Side-chain recognition between a minibinder and a Bacillales kinase

The target is a predicted kinase from Bacillales, and the sequence used here may represent one domain of the protein.

Target sequence: MARIILFRGKAGTGKSTLSNELARILQLPVLHKDDIYDSVAGFVPEHSSRNQICFDILYRFLEHTIGANAAVILDFGFNNLEDVGRLEGWIEARGGELIKIRCVCSDETVWSDRLAVRKARPLPNQLITSLSGLKEHYKNSGPDFIEDELIVDTSVPLESSLQHIRSFLRSAGSSQHRSGTAGDQPNHESRR

The starting design is a 64-residue minibinder that meets it with two helices.

Starting sequence: SEADESKAFRIKSFQAEIDGLQEIIDQLRKADPGGLSDNIKHLIKALQSTIKTYEKRKNAVKAR

The two are predicted to dock like this:
Amino acid sequence: MARIILFRGKAGTGKSTLSNELARILQLPVLHKDDIYDSVAGFVPEHSSRNQICFDILYRFLEHTIGANAAVILDFGFNNLEDVGRLEGWIEARGGELIKIRCVCSDETVWSDRLAVRKARPLPNQLITSLSGLKEHYKNSGPDFIEDELIVDTSVPLESSLQHIRSFLRSAGSSQHRSGTAGDQPNHESRR
Amino acid sequence: SEADESKAFRIKSFQAEIDGLQEIIDQLRKADPGGLSDNIKHLIKALQSTIKTYEKRKNAVKAR
């Protein structure tokens, strides 16, 4: 079964760092939305059009991942629950699995400082450079809770976050192999 | 578990990303067949650089 590991969350919450570290540990590929976004920013002036290109490219990559029964790590914001739902439904309809990890930063001083570093020379994707600006942007957003996602608080040491993620991935893999049919005997003689 | 991913599985995962990137490059070349757009050329170069990175990482897995 193809495994798509999504790191989602707001700007400055540590998605890029965690996704890169996990990719190094697991020796798996990682795709960053911001790499695509910044590559087209020079000739696609509208944010919404840049965003659409990022999602179109994402779905093309996932066709290859699913077709190969392989894995990829995604660093994409996905702060809109409807977008997460569409992605998950699309993946599951094709026999893939979406594993969801939401990055947060509970220390607002750290979060504010991370965003403020961008002010001097922001990359094209770095549209929000203050915590107050971020809160204003999302003030009218609907619920952001997803029942089966891991929430990772990046105000804690990186190794703690990685340990929680790796434990979560082991648990998700076990759930995929658990196919209980009450009253039926296993098809195999040994089940260890 | 993610810690026990097979060597073959990791190799095919990098190959799937390489294949996806190459398809996008092919489509961009069809959209600019004369190679006249500097913007499309820069995007193709960025994608090719990513392919080289994934090929190196794939080969590092193979070497183990």

The site includes two neighboring stretches of loop and strand in the target, Gln27 to Val30 and Asn69 to Val72. Beside them, a target helix presents nonpolar Ile57 and Phe61 together with polar Arg60 and His64, while Val40 and Phe43 offer further hydrophobic surface. All structures and effects described here are computed, and none rests on a binding measurement. Every swap is made in the binder, and each trial is compared with the baseline, the best design up to that point.

1. If Ser13Phe/Gln27Tyr/Asn39Gln is introduced into the binder, binding is predicted to weaken sharply. In the baseline, binder Ser13 lies against target Pro29 and Ala71 and hydrogen-bonds to the Ala71 backbone. Binder Gln27 hydrogen-bonds to target Arg60, and binder Asn39 rests on target Phe43. The variant cannot be placed reliably on the target. A phenyl ring may be too large for the space the serine occupies, but the three swaps cannot be judged separately.

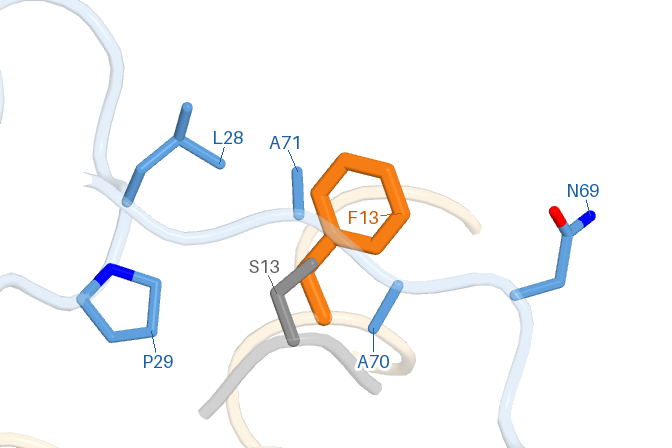
Ser13Phe is shown with the old side chain in gray, the new one in orange, and target residues including Pro29, Ala70 and Ala71 in blue. Throughout, dashed lines are the polar contacts of just the one model drawn; the text goes by what most predictions agree on, which may be fewer bonds.

2. The Glu2Asp change is predicted to be neutral for binding. Binder Glu2 only grazes target Arg170, and the shorter aspartate makes no lasting contact. The swap preserves the charge at a position that appears to contribute little, and the starting design remains the baseline.

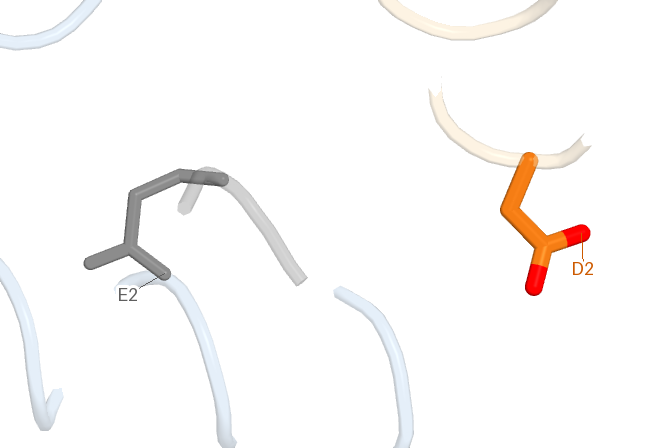
Glu2Asp is shown with the old binder laid onto the new pose and no target residue near enough to draw.

3. Relative to the baseline, Arg10Leu is predicted to strongly disfavor complex formation. Binder Arg10 both lies against target Gln27 and hydrogen-bonds to it. Leucine offers a nonpolar surface but has no side-chain donor, and the variant has no well-defined binding mode. The polar contact may help hold this version of the binder in place.

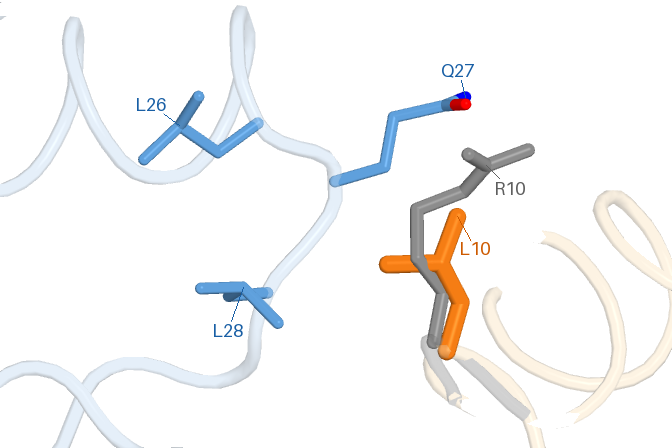
Arg10Leu appears beside target Leu26, Gln27 and Leu28.

4. Variant Glu23Leu is modelled as a weaker binder. Binder Glu23 forms a salt bridge with target Arg60 and a hydrogen bond with target His64. Leucine leans on the histidine but supplies neither polar interaction, which suggests that nonpolar contact is a poor substitute for a carboxylate at this patch.

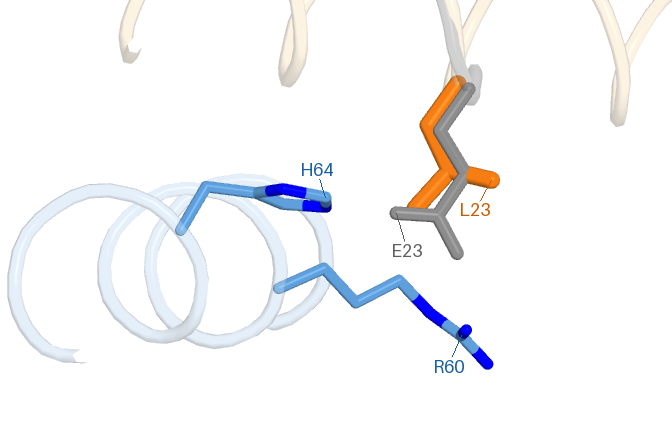
Glu23Leu is drawn with target Arg60 and His64.

5. If Arg10Tyr is introduced, binding is expected to weaken greatly. The arginine that engages target Gln27 is again removed, and no dependable arrangement of the complex emerges. Tyrosine can donate a hydrogen bond, but its rigid ring may be unable to place the donor where the flexible arginine does.

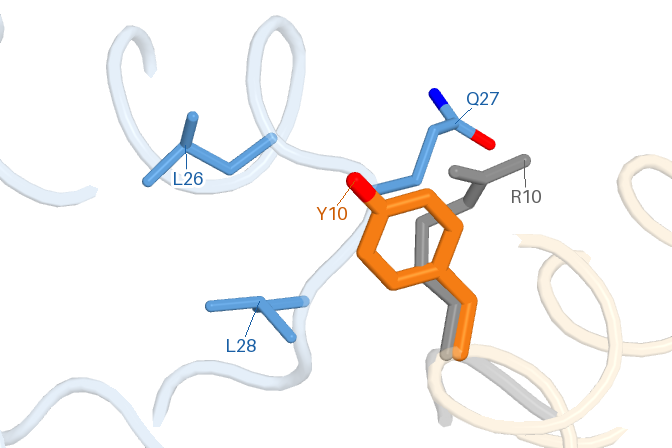
Arg10Tyr is shown next to target Leu26, Gln27 and Leu28.

6. The Leu43Ala change leaves predicted binding about the same. Binder Leu43, on the second helix, contacts target Val40, whereas alanine only brushes target Ser39. This hydrophobic contact seems dispensable in the starting design, although the baseline keeps its leucine.

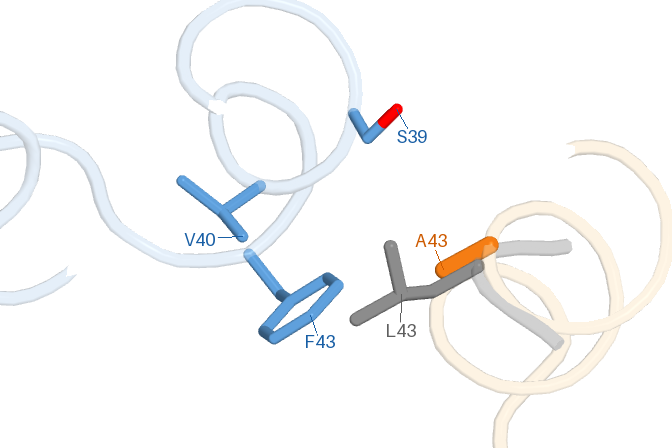
Leu43Ala appears with target Ser39, Val40 and Phe43.

7. Relative to the baseline, Arg10His is computed to disfavor the complex by a wide margin. The variant's position on the target is too uncertain for new contacts to be assigned. Histidine is shorter than arginine and mostly uncharged at neutral pH, so it may fail to reproduce the contact with target Gln27.

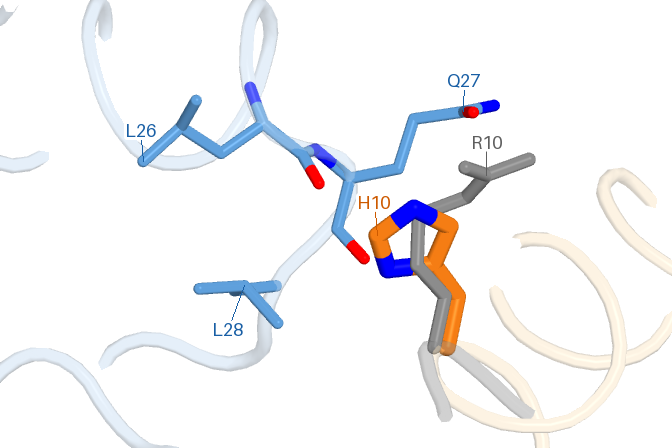
Arg10His is drawn alongside target Leu26, Gln27 and Leu28.

8. Variant Glu23Asp behaves in the model as an improved binder. Aspartate retains the salt bridge to target Arg60 and the hydrogen bond to target His64, and now also packs against both residues. Binder Gln27 gains packing against target Arg60, while binder Arg57 loses a hydrogen bond to the backbone of target Ala23. The same charge on a shorter side chain plausibly allows a closer fit. This variant becomes the baseline.

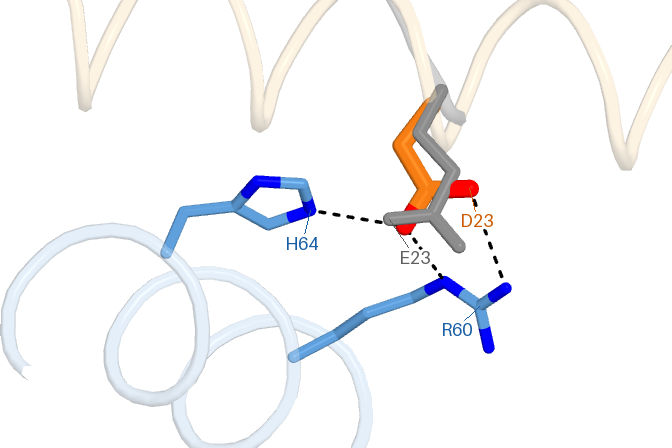
Glu23Asp is shown with target Arg60 and His64.

9. If Lys12Ile/Gln27Trp/Val61Asn is introduced, predicted binding falls steeply. At binder position 12, isoleucine keeps the contact with target Ala70 but loses the lysine's hydrogen bond to the backbone of target Asn69. Binder Trp27 gives up the contact with target Arg60, and binder Asn61 scarcely reaches target Gln27, against which the valine rests. Binder Arg10 also loses its hydrogen bond to that glutamine. With losses so widespread, no single swap can be blamed.

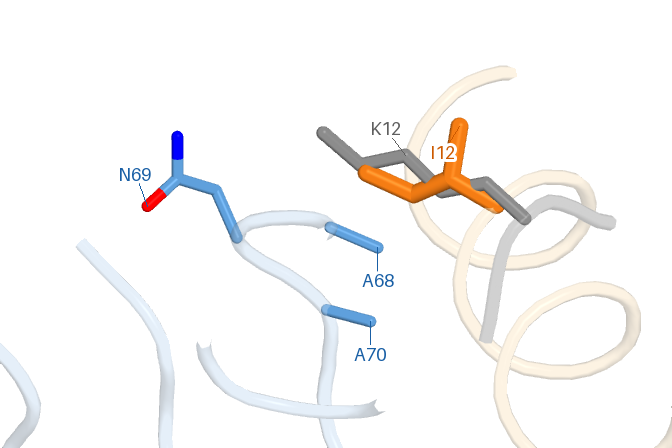
Lys12Ile appears beside target Ala68, Asn69 and Ala70.

10. The Ser13Ala change severely hurts predicted binding. Alanine still touches target Pro29, but both the packing against target Ala71 and the hydrogen bond to its backbone disappear. Farther along the helix, binder Asp23 loses its salt bridge and packing with target Arg60. A new hydrogen bond from binder Arg10 to the backbone of target Leu26 evidently does not compensate. Since the swap removes only a hydroxyl, that group probably helps set the position of the whole helix.

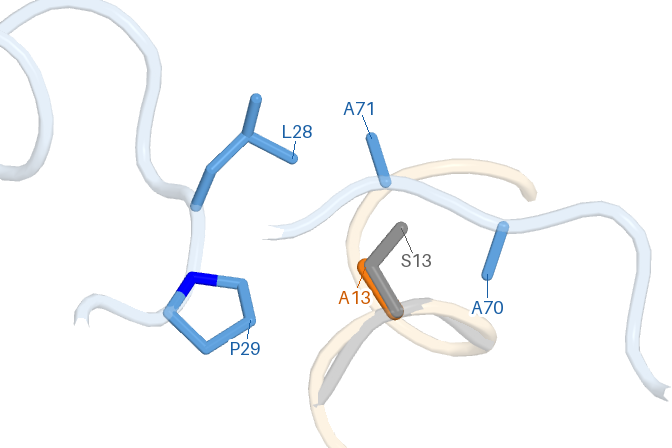
Ser13Ala is drawn with target Leu28, Pro29, Ala70 and Ala71.

11. Relative to the baseline, Phe14Ile/Asn39His/Arg64Tyr is predicted to disfavor complex formation. Binder Phe14 covers target Gln27, Leu28 and Pro29, whereas isoleucine makes only glancing contact with this loop. Binder Tyr54 also loses its packing against target Pro29. Binder His39 keeps the contact with target Phe43, and binder Tyr64 loses a marginal one with target Gln27. Removal of the phenyl ring is the likeliest cause, though this trial does not isolate it.

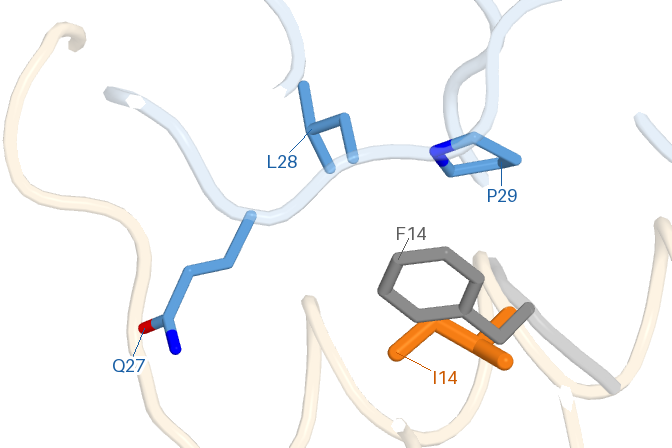
Phe14Ile is shown beside target Gln27, Leu28 and Pro29.

12. Variant Phe14Asp is modelled as a badly compromised binder. A small, charged side chain replaces the ring that spans target Gln27 to Pro29, and no reliable complex is obtained. Aspartate offers little packing surface and is costly to strip of water, so the result fits a need for a broad nonpolar group here.

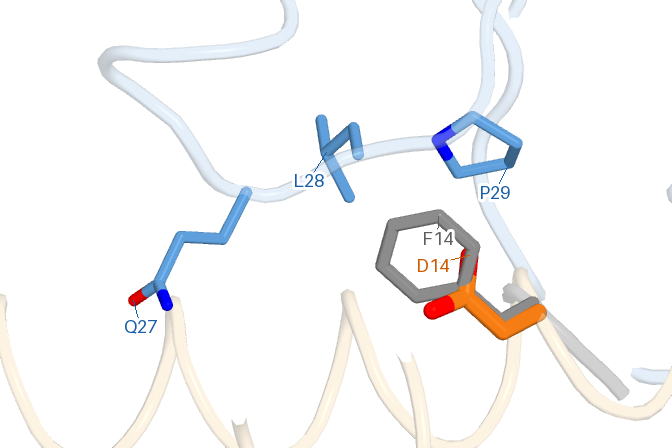
The Phe14Asp variant is laid onto the earlier design's pose, with target Gln27, Leu28 and Pro29 drawn.

13. If Glu17Ser is introduced, binding is predicted to improve greatly. Both side chains contact target Pro29 and Phe61, a nonpolar setting that probably accepts a small, neutral serine more readily than a carboxylate. Elsewhere, binder Lys12 gains packing against target Ala68, and binder Leu43 against target Val40 and Ile57, while binder Asp23 loses packing against target Arg60. These shifts suggest that both helices settle a little differently. The new baseline carries Ser17 together with Asp23.

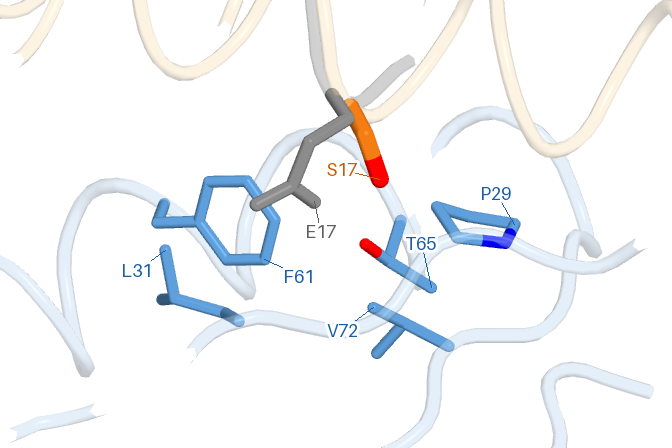
Glu17Ser appears among target Pro29, Leu31, Phe61, Thr65 and Val72.

14. The Arg10Leu/Asp19Thr/Leu47Phe change is computed to be neutral for binding. Binder Leu10 lacks the arginine's hydrogen bond but lies against target Gln27 and Leu28. Two marginal positions become fuller contacts, with binder Thr19 on target His64 and binder Phe47 on target Ile36 and Ile57. Binder His42 and Arg64 also engage target Ser39 and Gln27, respectively, while binder Leu43 leaves target Ile57. The contrast with trial 3 shows that the need for Arg10 depends on context: Ser17, Asp23 or the accompanying swaps may make up for its loss. The baseline is unchanged.

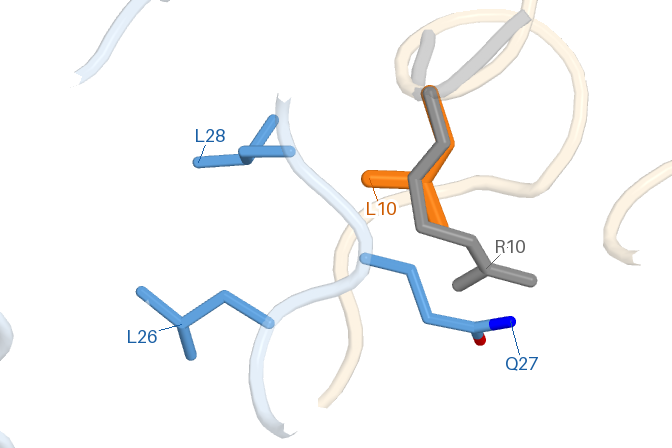
Arg10Leu is drawn with target Leu26, Gln27 and Leu28.

15. Relative to the baseline, Ser6Leu/Asn39Ala/Arg64Gln is predicted to favor complex formation. Binder Gln64 hydrogen-bonds to target Gln27, which the arginine only skims, and binder Arg10 gains a hydrogen bond to the backbone of target Leu26. Binder Ala39 preserves the contact with target Phe43, while binder position 6 has no persistent partner before or after. The added bonds may account for the gain, as may the high helix propensity of leucine and alanine, but the contributions cannot be separated. All three swaps enter the baseline.

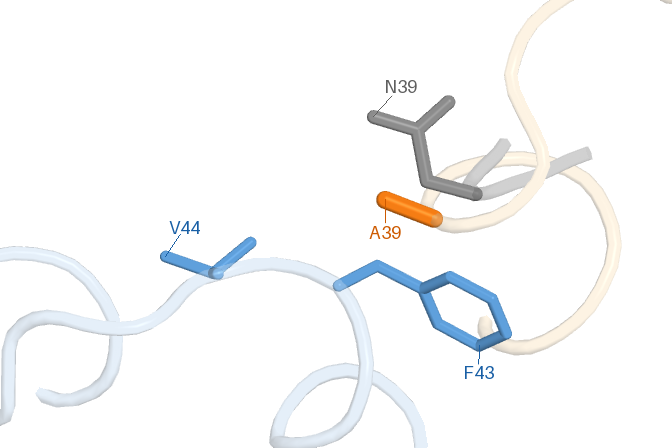
Asn39Ala is shown next to target Phe43 and Val44.

16. Variant Glu5His behaves in the model as a binder equivalent to the baseline. Although binder Glu5 forms a salt bridge with target Arg3 in the starting design, it has no stable target contact in the present baseline, and neither does histidine. The position appears peripheral, and the swap is not kept.

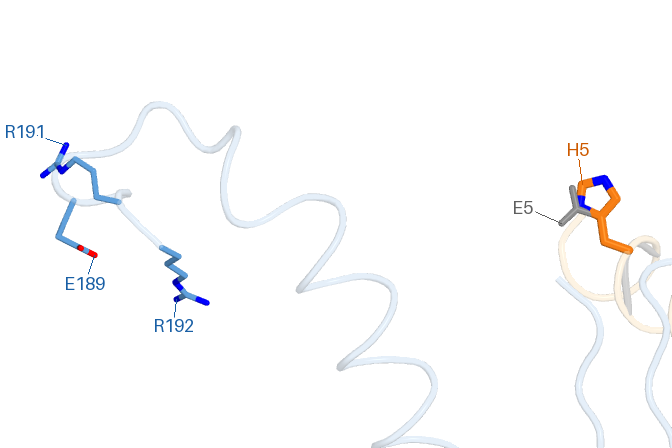
Glu5His appears with target Glu189, Arg191 and Arg192.

17. If Arg57Gln is introduced, binding is expected to stay about the same. Binder Arg57 rests on target Ala23 and hydrogen-bonds to the backbone of target Ala23 and Leu28, while glutamine maintains none of these interactions. The contacts do not explain why their loss costs so little. The baseline retains the arginine.

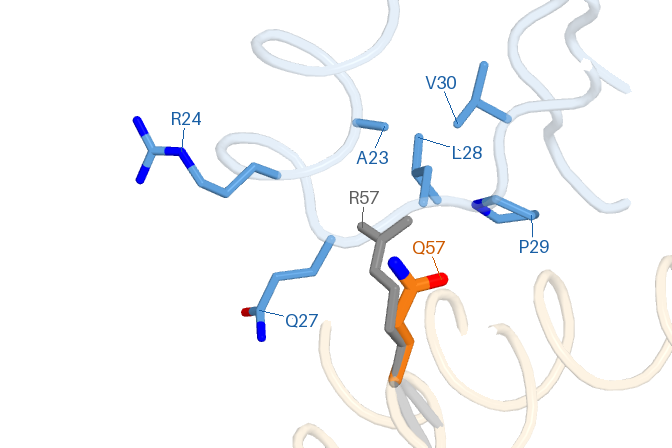
Arg57Gln is drawn with target residues including Ala23, Arg24, Gln27 and Leu28.

The best design overall is the variant from trial 15, which differs from the start by Ser6Leu/Glu17Ser/Glu23Asp/Asn39Ala/Arg64Gln. It is predicted to bind far better than the starting design, and its interface is modelled with confidence.

Final sequence: SEADELKAFRIKSFQASIDGLQDIIDQLRKADPGGLSDAIKHLIKALQSTIKTYEKRKNAVKAQ

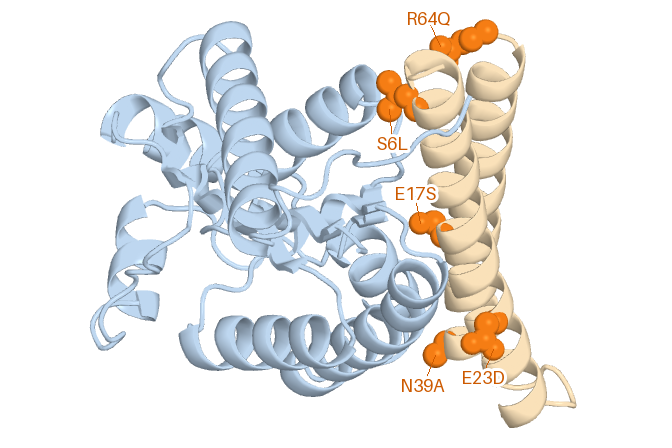
The final complex is shown with the target in pale blue, the binder in pale orange, and the side chains that differ from the start as orange spheres.

The predictions favor a binder whose first helix carries the interface, chiefly through positions 13, 14, 17 and 23. Position 13 suits a serine that can hydrogen-bond to the backbone of target Ala71, and position 14 a phenylalanine that covers the target loop from Gln27 to Pro29. At position 17, facing target Pro29 and Phe61, small, neutral serine is much preferred to glutamate. Position 23 calls for a carboxylate toward target Arg60 and His64, with aspartate ahead of glutamate. Arginine is the safest choice at position 10, opposite target Gln27, since leucine is tolerated there only alongside other swaps.

Binder positions 2, 5, 43 and 57 each accept the single swap tried with little predicted effect, and Leu6, Ala39 and Gln64 are favored as a group. The predictions argue against removing the hydroxyl at position 13, placing an acid against the nonpolar surface at position 14 or 17, and exchanging the acid at position 23 for a hydrophobic side chain.